The binder covers a largely helical surface of an AraC family transcriptional regulator from Pseudomonadota. Leucines and aromatic side chains occupy much of this patch, with polar and charged residues and a short loop beside them. The binder is a 63-residue miniprotein of two helices joined by a loop. Every structure and every effect on binding described here, however reasonable it looks, is computed and not measured.

Target sequence: MEQAYYDTAGLPMAERSRHWESAVGATYFSLQLQFRDSNRFQGALRAWTLGELGLSQLMSSPLCYRRLKQHLPDQQENYLVTVPRRSAIRFSQAGRDTLCQPGAFLLEHGQSPYEFSYSSDNTLWVLKVPGDLLRARLRTPDRYCALAFDAAQGAGWLFASYVDLIGGQLLREDHGARQVLGPHLVELLACALEGDARVLASQQSAVRHAHLGRIERYVRLHLGEASLNPEQVAQACGISVRYLHSLYREQDQTFSEWLRSQRLQQAHHMLRTSGTSHSIARIAQQWGFADQAHFSRLYKRRYGCPPSQARN

Starting binder: MVLTPADRELLRVIGQPIRDNEDFLEENRGTASESTRNLIRALIRLLADFVEEYLAEKAREAQ

Modelled complex:
């Protein structure tokens, strides 16, 4: 289903809190809700699918949402991005406690405990981003969680404006547009987060993280080039080859291992979304594998089956 | 003006959604609703306006 709607209007007061807990759980993930006044609670939630992402508009009277340790097992990793439009949000996670006002947004990690609350009626845009998708773009997204990011200027403004335009008109959207728009939101989000001085200036590790981000962005543009090598990447990123290798050594891997992993991930996605319209050899070549037999061995080792069996 | 590698990367990342959205309009000329096409045009304008303002700000900083 490509959209859902939940509303407490018309329900007896005794049923509203249960309905809201079910709606939020279905839309995001399991949360414990603590209502300020369950006898007066009102809420409405609209949700849409944007390719692999979820976008939702949540409107409600005050409450607290808690992500508890018992909620974490057996659930896929997801991040939420919240853009408040009416009142401030208090958010605490991983030792941070942040007040996010309208004009800002925040990132939440769904696989770590947290507390999210507002004390006045609110209207929120919320993106639900699969963890694998976000980590494919950002190496350590957790570094950005529970910080309020400015949405009034720069890349943050661009991201929030993109969400506003999409959210404002997405009630009856065609399939094709939703597939295109999801990846744009991930890219714009990453740009807004990576530019934040608090993350970039915190430590020597922030400098190394910024270099890894530049390497990853360059490599994504060039994944299809079978000849791509560490010397080319280092030169394009303005660093020495020795330094590039040291960045990956600290991650307990080699650049070559990481590159192959990225290529395999892209090939896997294409195998799962293109049906049988492309040959295995064409897919391997498109993502920089010069030898189909080698690709098939690497793929099977990573995903447990040969590429021909991964298609659907 | 002089663009840093970070500036060039940002412009590249913004450029891809512009191209994607332009391709969508061309490929779906007869099949996408007018509401959908208007959304995509508004997104292209938003992205282009951001790029123009970004470059104008970089030119001012160089002065």

Residues numbered up to 63 below are the binder's, and those above 100 are the target's. At the start, helix 1 runs from C191 past H184 toward A177, while helix 2 lies along the stretch from Q169 to G154. Each mutant is made from the template, the best design so far, and is compared with it.

With S33Y, in the binder's loop, predicted affinity falls sharply. The serine has no persistent target contact in the starting model, and the tyrosine mutant cannot be placed reliably. A large ring may fit poorly near the target loop around D174, though the contacts do not establish this.

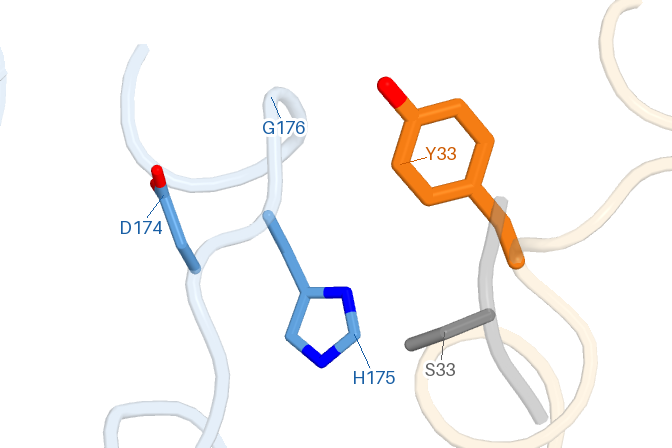
S33Y beside target D174, H175 and G176, with the old side chain gray, the new one orange and target residues blue. Throughout, dashed lines are the polar contacts of just the one model drawn; the discussion ignores those that don't recur across predictions.

N21V, in helix 1, is expected to reduce affinity. The asparagine forms a hydrogen bond to Y162. Valine has no polar side-chain group and instead rests against H184, while F24 picks up V180. The new packing apparently does not repay the lost bond.

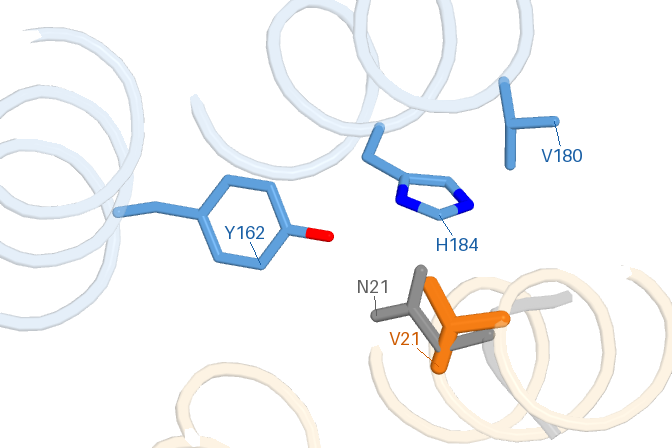
N21V with target Y162, V180 and H184, the old binder superimposed on the new pose.

The modelled interaction gets much weaker with L43Y, in helix 2. The leucine nestles among Y162, L165 and L181, whereas the mutant has no dependable binding mode. This nonpolar site probably lacks room for a longer, rigid side chain tipped with a hydroxyl.

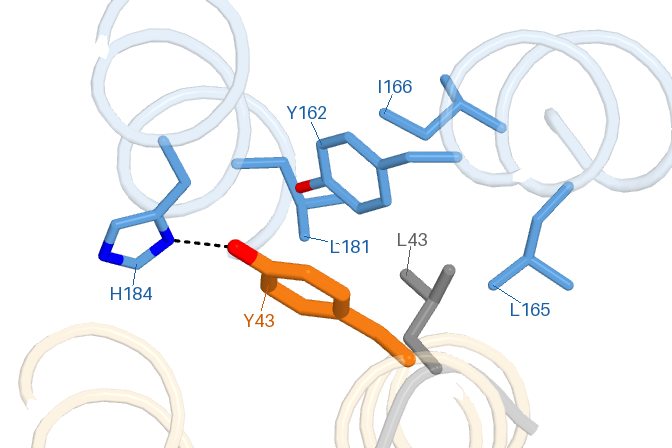
L43Y among target Y162, L165, I166, L181 and H184.

R12K/P17S, in helix 1, leaves predicted affinity about the same, and the template is retained. Neither basic residue at position 12 engages the target steadily, and serine lies against H184 as proline does. Elsewhere, E9 gains a salt bridge to R137 but approaches the like-charged E187. L10 gains A155, while L43 loses L181 and F50 loses A155. These shifts may cancel out.

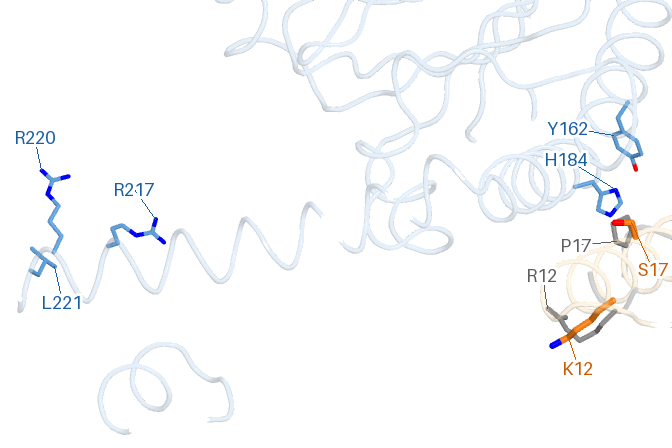
R12K/P17S with target Y162, H184, R217, R220 and L221.

T31Q/T36R underperforms badly in silico. T31, in the loop, has no lasting partner, and T36, early in helix 2, only grazes A177. The mutant's position is uncertain. Arginine may crowd the target loop, but its effect cannot be separated from that of the glutamine.

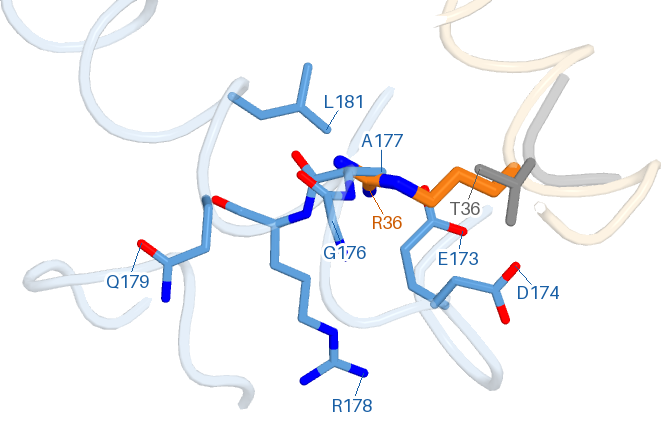
T36R overlaid on the template's pose, near target E173, D174, G176, A177 and R178.

Predicted affinity falls with N21D. Aspartate keeps the shape of the asparagine that bonds to Y162, yet no convincing complex results. It adds a negative charge and lacks the amide's hydrogen-bond donor. Taken with N21V, this suggests that the site prefers a neutral amide.

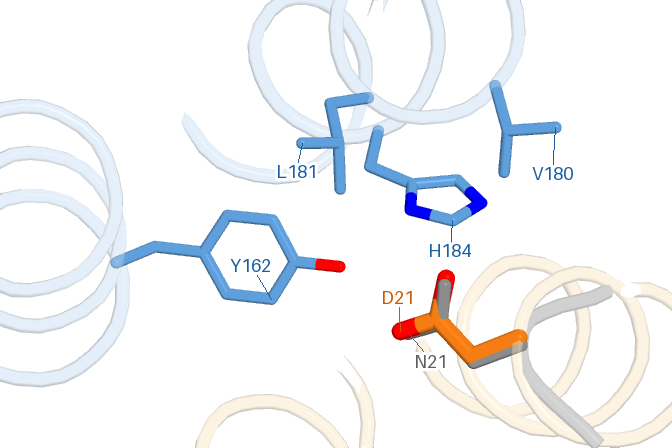
N21D overlaid on the template's pose, with target Y162, V180, L181 and H184.

F50I, in helix 2, is far inferior by the score. The phenyl ring spreads over G154, A155, W157 and L158, and with isoleucine the binder finds no clear seat. A shorter, branched side chain presumably cannot cover this surface as a flat ring does.

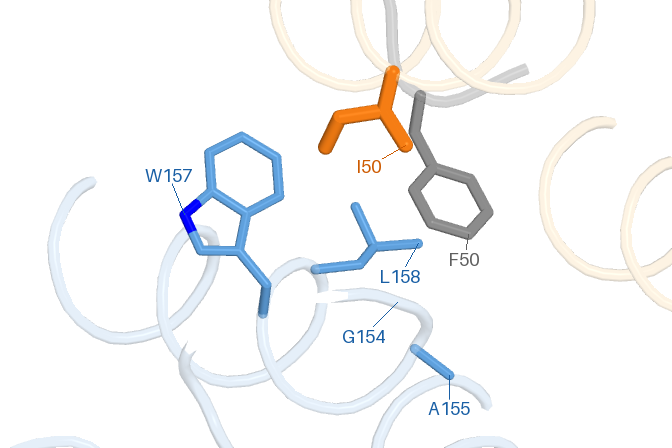
F50I against target G154, A155, W157 and L158.

S35G/A62S is expected to enhance affinity, and both replacements enter the template. At the start of helix 2, S35 brushes Q169, and glycine brushes E173 as well. Position 62, at the far end, has no steady contact in either form. Such small differences do not explain the gain. Glycine may ease the turn into the helix, but neither replacement is tested alone.

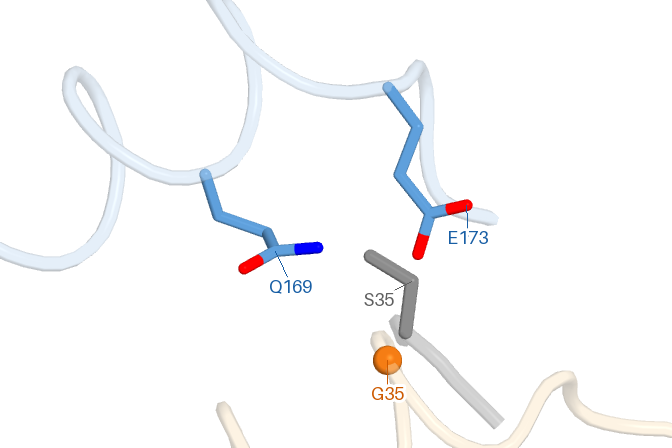
S35G near target Q169 and E173.

With N21T/L39F, the modelled interaction gets weaker. Threonine gives up the hydrogen bond to Y162 and only skims V180 and H184. In helix 2, phenylalanine keeps the leucine's contacts with L165 and Q169 and trades H175 for I166 and L181. T36 also loses H175, and L43 loses L181. The earlier mutants at position 21 make threonine the likelier cause, though this pair alone cannot settle it.

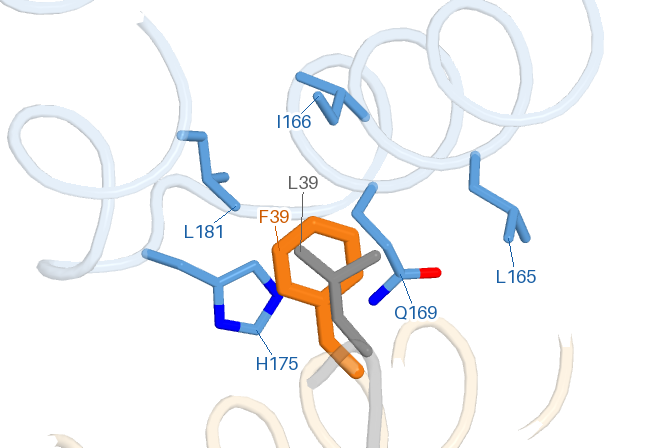
L39F in the double mutant, with target L165, I166, Q169, H175 and L181.

I14W/P17Y, in helix 1, is expected to reduce affinity greatly. In the template, I14 lightly touches L158 and L188, and P17 sits against H184. The mutant has no trustworthy placement. Bulky rings on this face may hold the helix off the target, and either or both could be responsible.

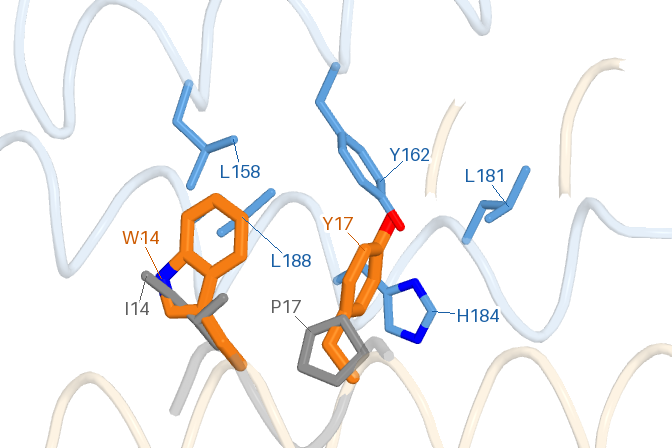
I14W/P17Y overlaid on the template's pose, with target L158, Y162, L181, H184 and L188.

Predicted affinity falls steeply with A42I, in helix 2. Alanine makes only glancing contact with L165, and isoleucine yields no well-defined complex. Light contact need not mean spare room: the branched side chain may crowd L165, and it also favors a helix less than alanine does.

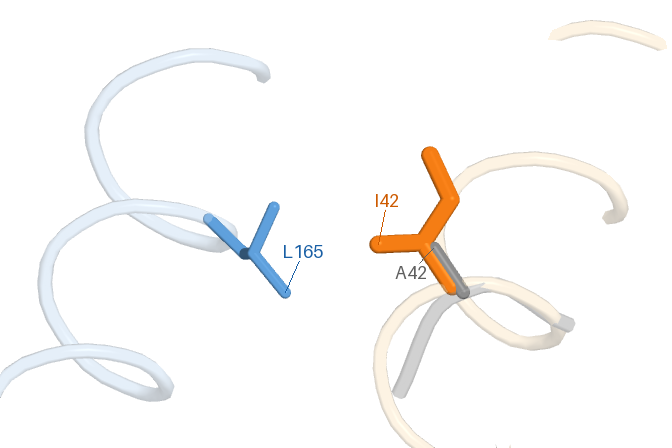
A42I overlaid on the template's pose, beside target L165.

L47I/F50V underperforms by a wide margin in silico. L47 lies against L158, Y162 and L188, one helical turn from the ring of F50, and the mutant's contacts cannot be assigned with confidence. Loss of the ring may suffice, as in F50I, so the cost of L47I remains unknown.

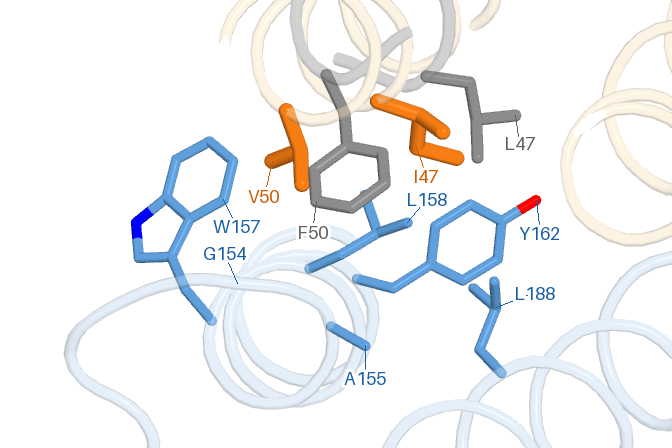
L47I/F50V overlaid on the template's pose, with target G154, A155, W157, L158, Y162 and L188.

L39F on its own outperforms the template in silico and is carried forward. Phenylalanine retains L165, Q169 and H175 and extends to I166 and L181, while D20 gains packing against H184. The ring seems to fill nonpolar space that leucine leaves open. The comparison also points to N21T as the liability in N21T/L39F, where it apparently masks a useful replacement.

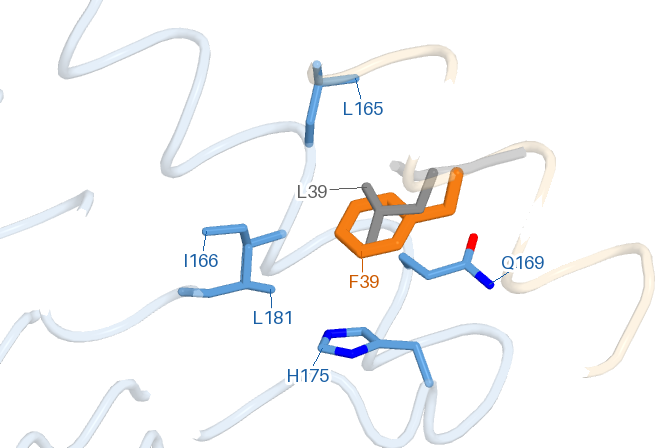
L39F alone, among target L165, I166, Q169, H175 and L181.

L46W, in helix 2, is inferior by the score. Tryptophan meets the same residues as leucine: W157, L158, S161, Y162 and L165. Around it, however, F39 loses L181, L47 loses L158 and F50 loses G154, as though the indole were propping the helix away. On helix 1, E9 pairs with R137 and L10 reaches A155, but R12 comes close to the positive charge of R137.

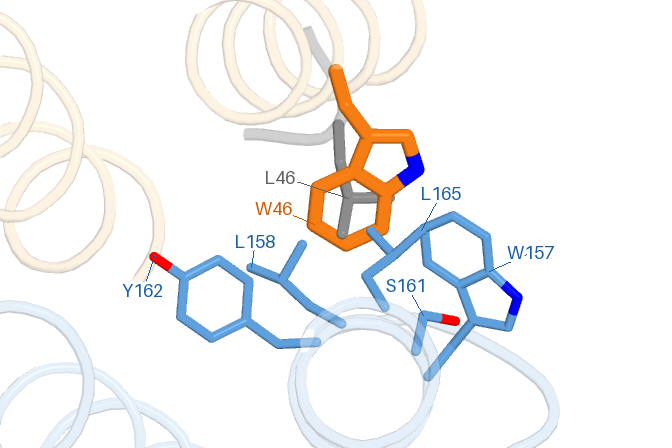
L46W against target W157, L158, S161, Y162 and L165.

The modelled interaction weakens with G35H. Histidine leans on E173, where glycine only grazes that residue and Q169, so closer contact brings no benefit here. The result fits a preference for minimal bulk or a flexible backbone at the start of helix 2.

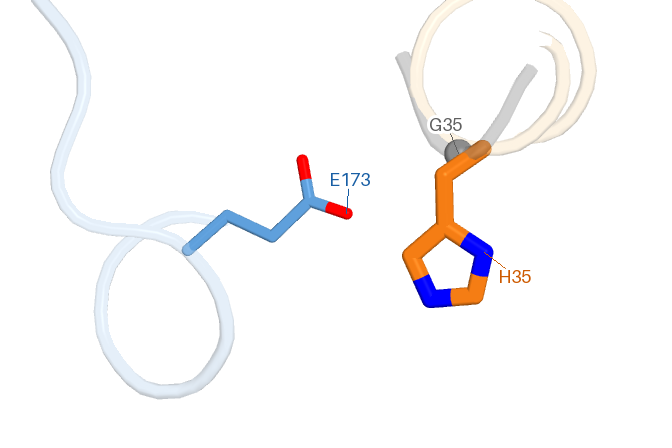
G35H beside target E173.

For V13R/F50L, predicted affinity falls a long way. V13, in helix 1, sits against E187 and C191. Arginine might in principle pair with the glutamate, but no reliable complex emerges. The mutant also lacks the ring at position 50, which could account for the loss without any contribution from arginine.

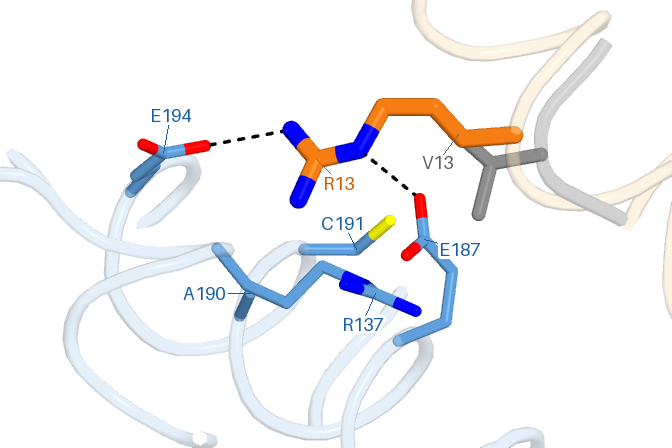
V13R with target R137, E187, A190, C191 and E194.

Predicted affinity rises with A6F, which joins the template. Alanine, near the start of helix 1, has no stable contact, whereas phenylalanine reaches C191, E194 and G195. L10 gains A155, and F39 lets go of H175. The ring probably helps by extending the interface over surface that alanine cannot reach.

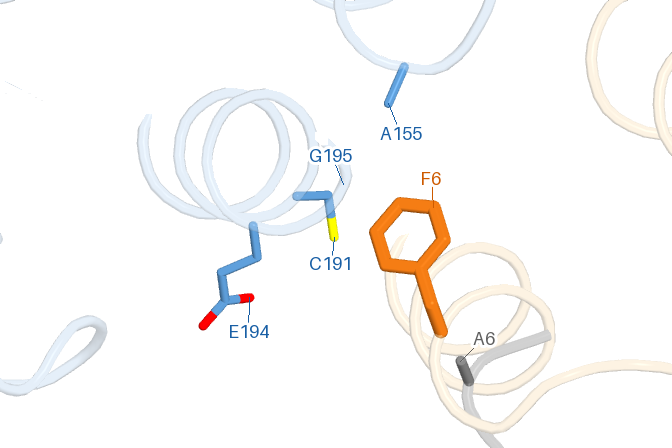
A6F with target A155, C191, E194 and G195.

The best design of the series carries A6F/S35G/L39F/A62S. It is far superior to the starting binder by the score, and its interface is modelled with confidence.

Final binder: MVLTPFDRELLRVIGQPIRDNEDFLEENRGTASEGTRNFIRALIRLLADFVEEYLAEKARESQ

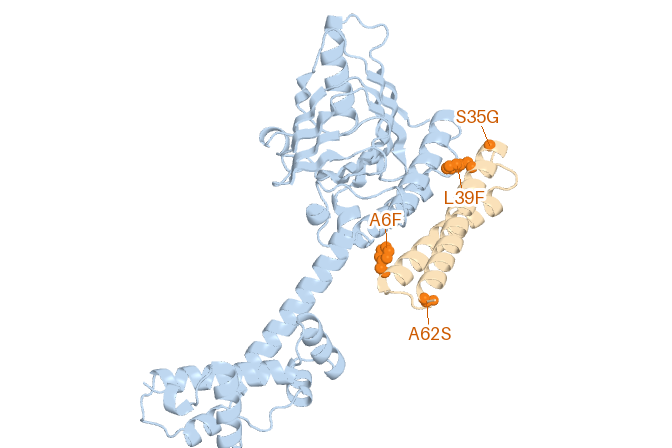
The final complex, with the target pale blue, the binder pale orange and side chains that differ from the start as orange spheres.

Against this target, the predictions favor a hydrophobic face on helix 2 with closely matched side-chain sizes. Phenylalanine suits position 39, against L165, I166, Q169 and L181, and position 50, over G154, W157 and L158. Between them, leucine is preferred to tyrosine at 43 and to tryptophan at 46, and alanine to isoleucine at 42. On helix 1, they favor phenylalanine at 6, beside C191, and asparagine at 21, bonded to Y162. L10, V13, I14 and L47 add packing, E9 pairs with R137 and D20 bonds to H184, although no mutant isolates their contributions.

Small residues are favored in and near the binder's loop, where glycine occupies position 35 and the final model has S33 and T36 hydrogen-bonded to D174. The changes to avoid, by these predictions, are adding bulk around that loop, enlarging residues in the already packed center, replacing the amide at 21 and removing the ring at 50.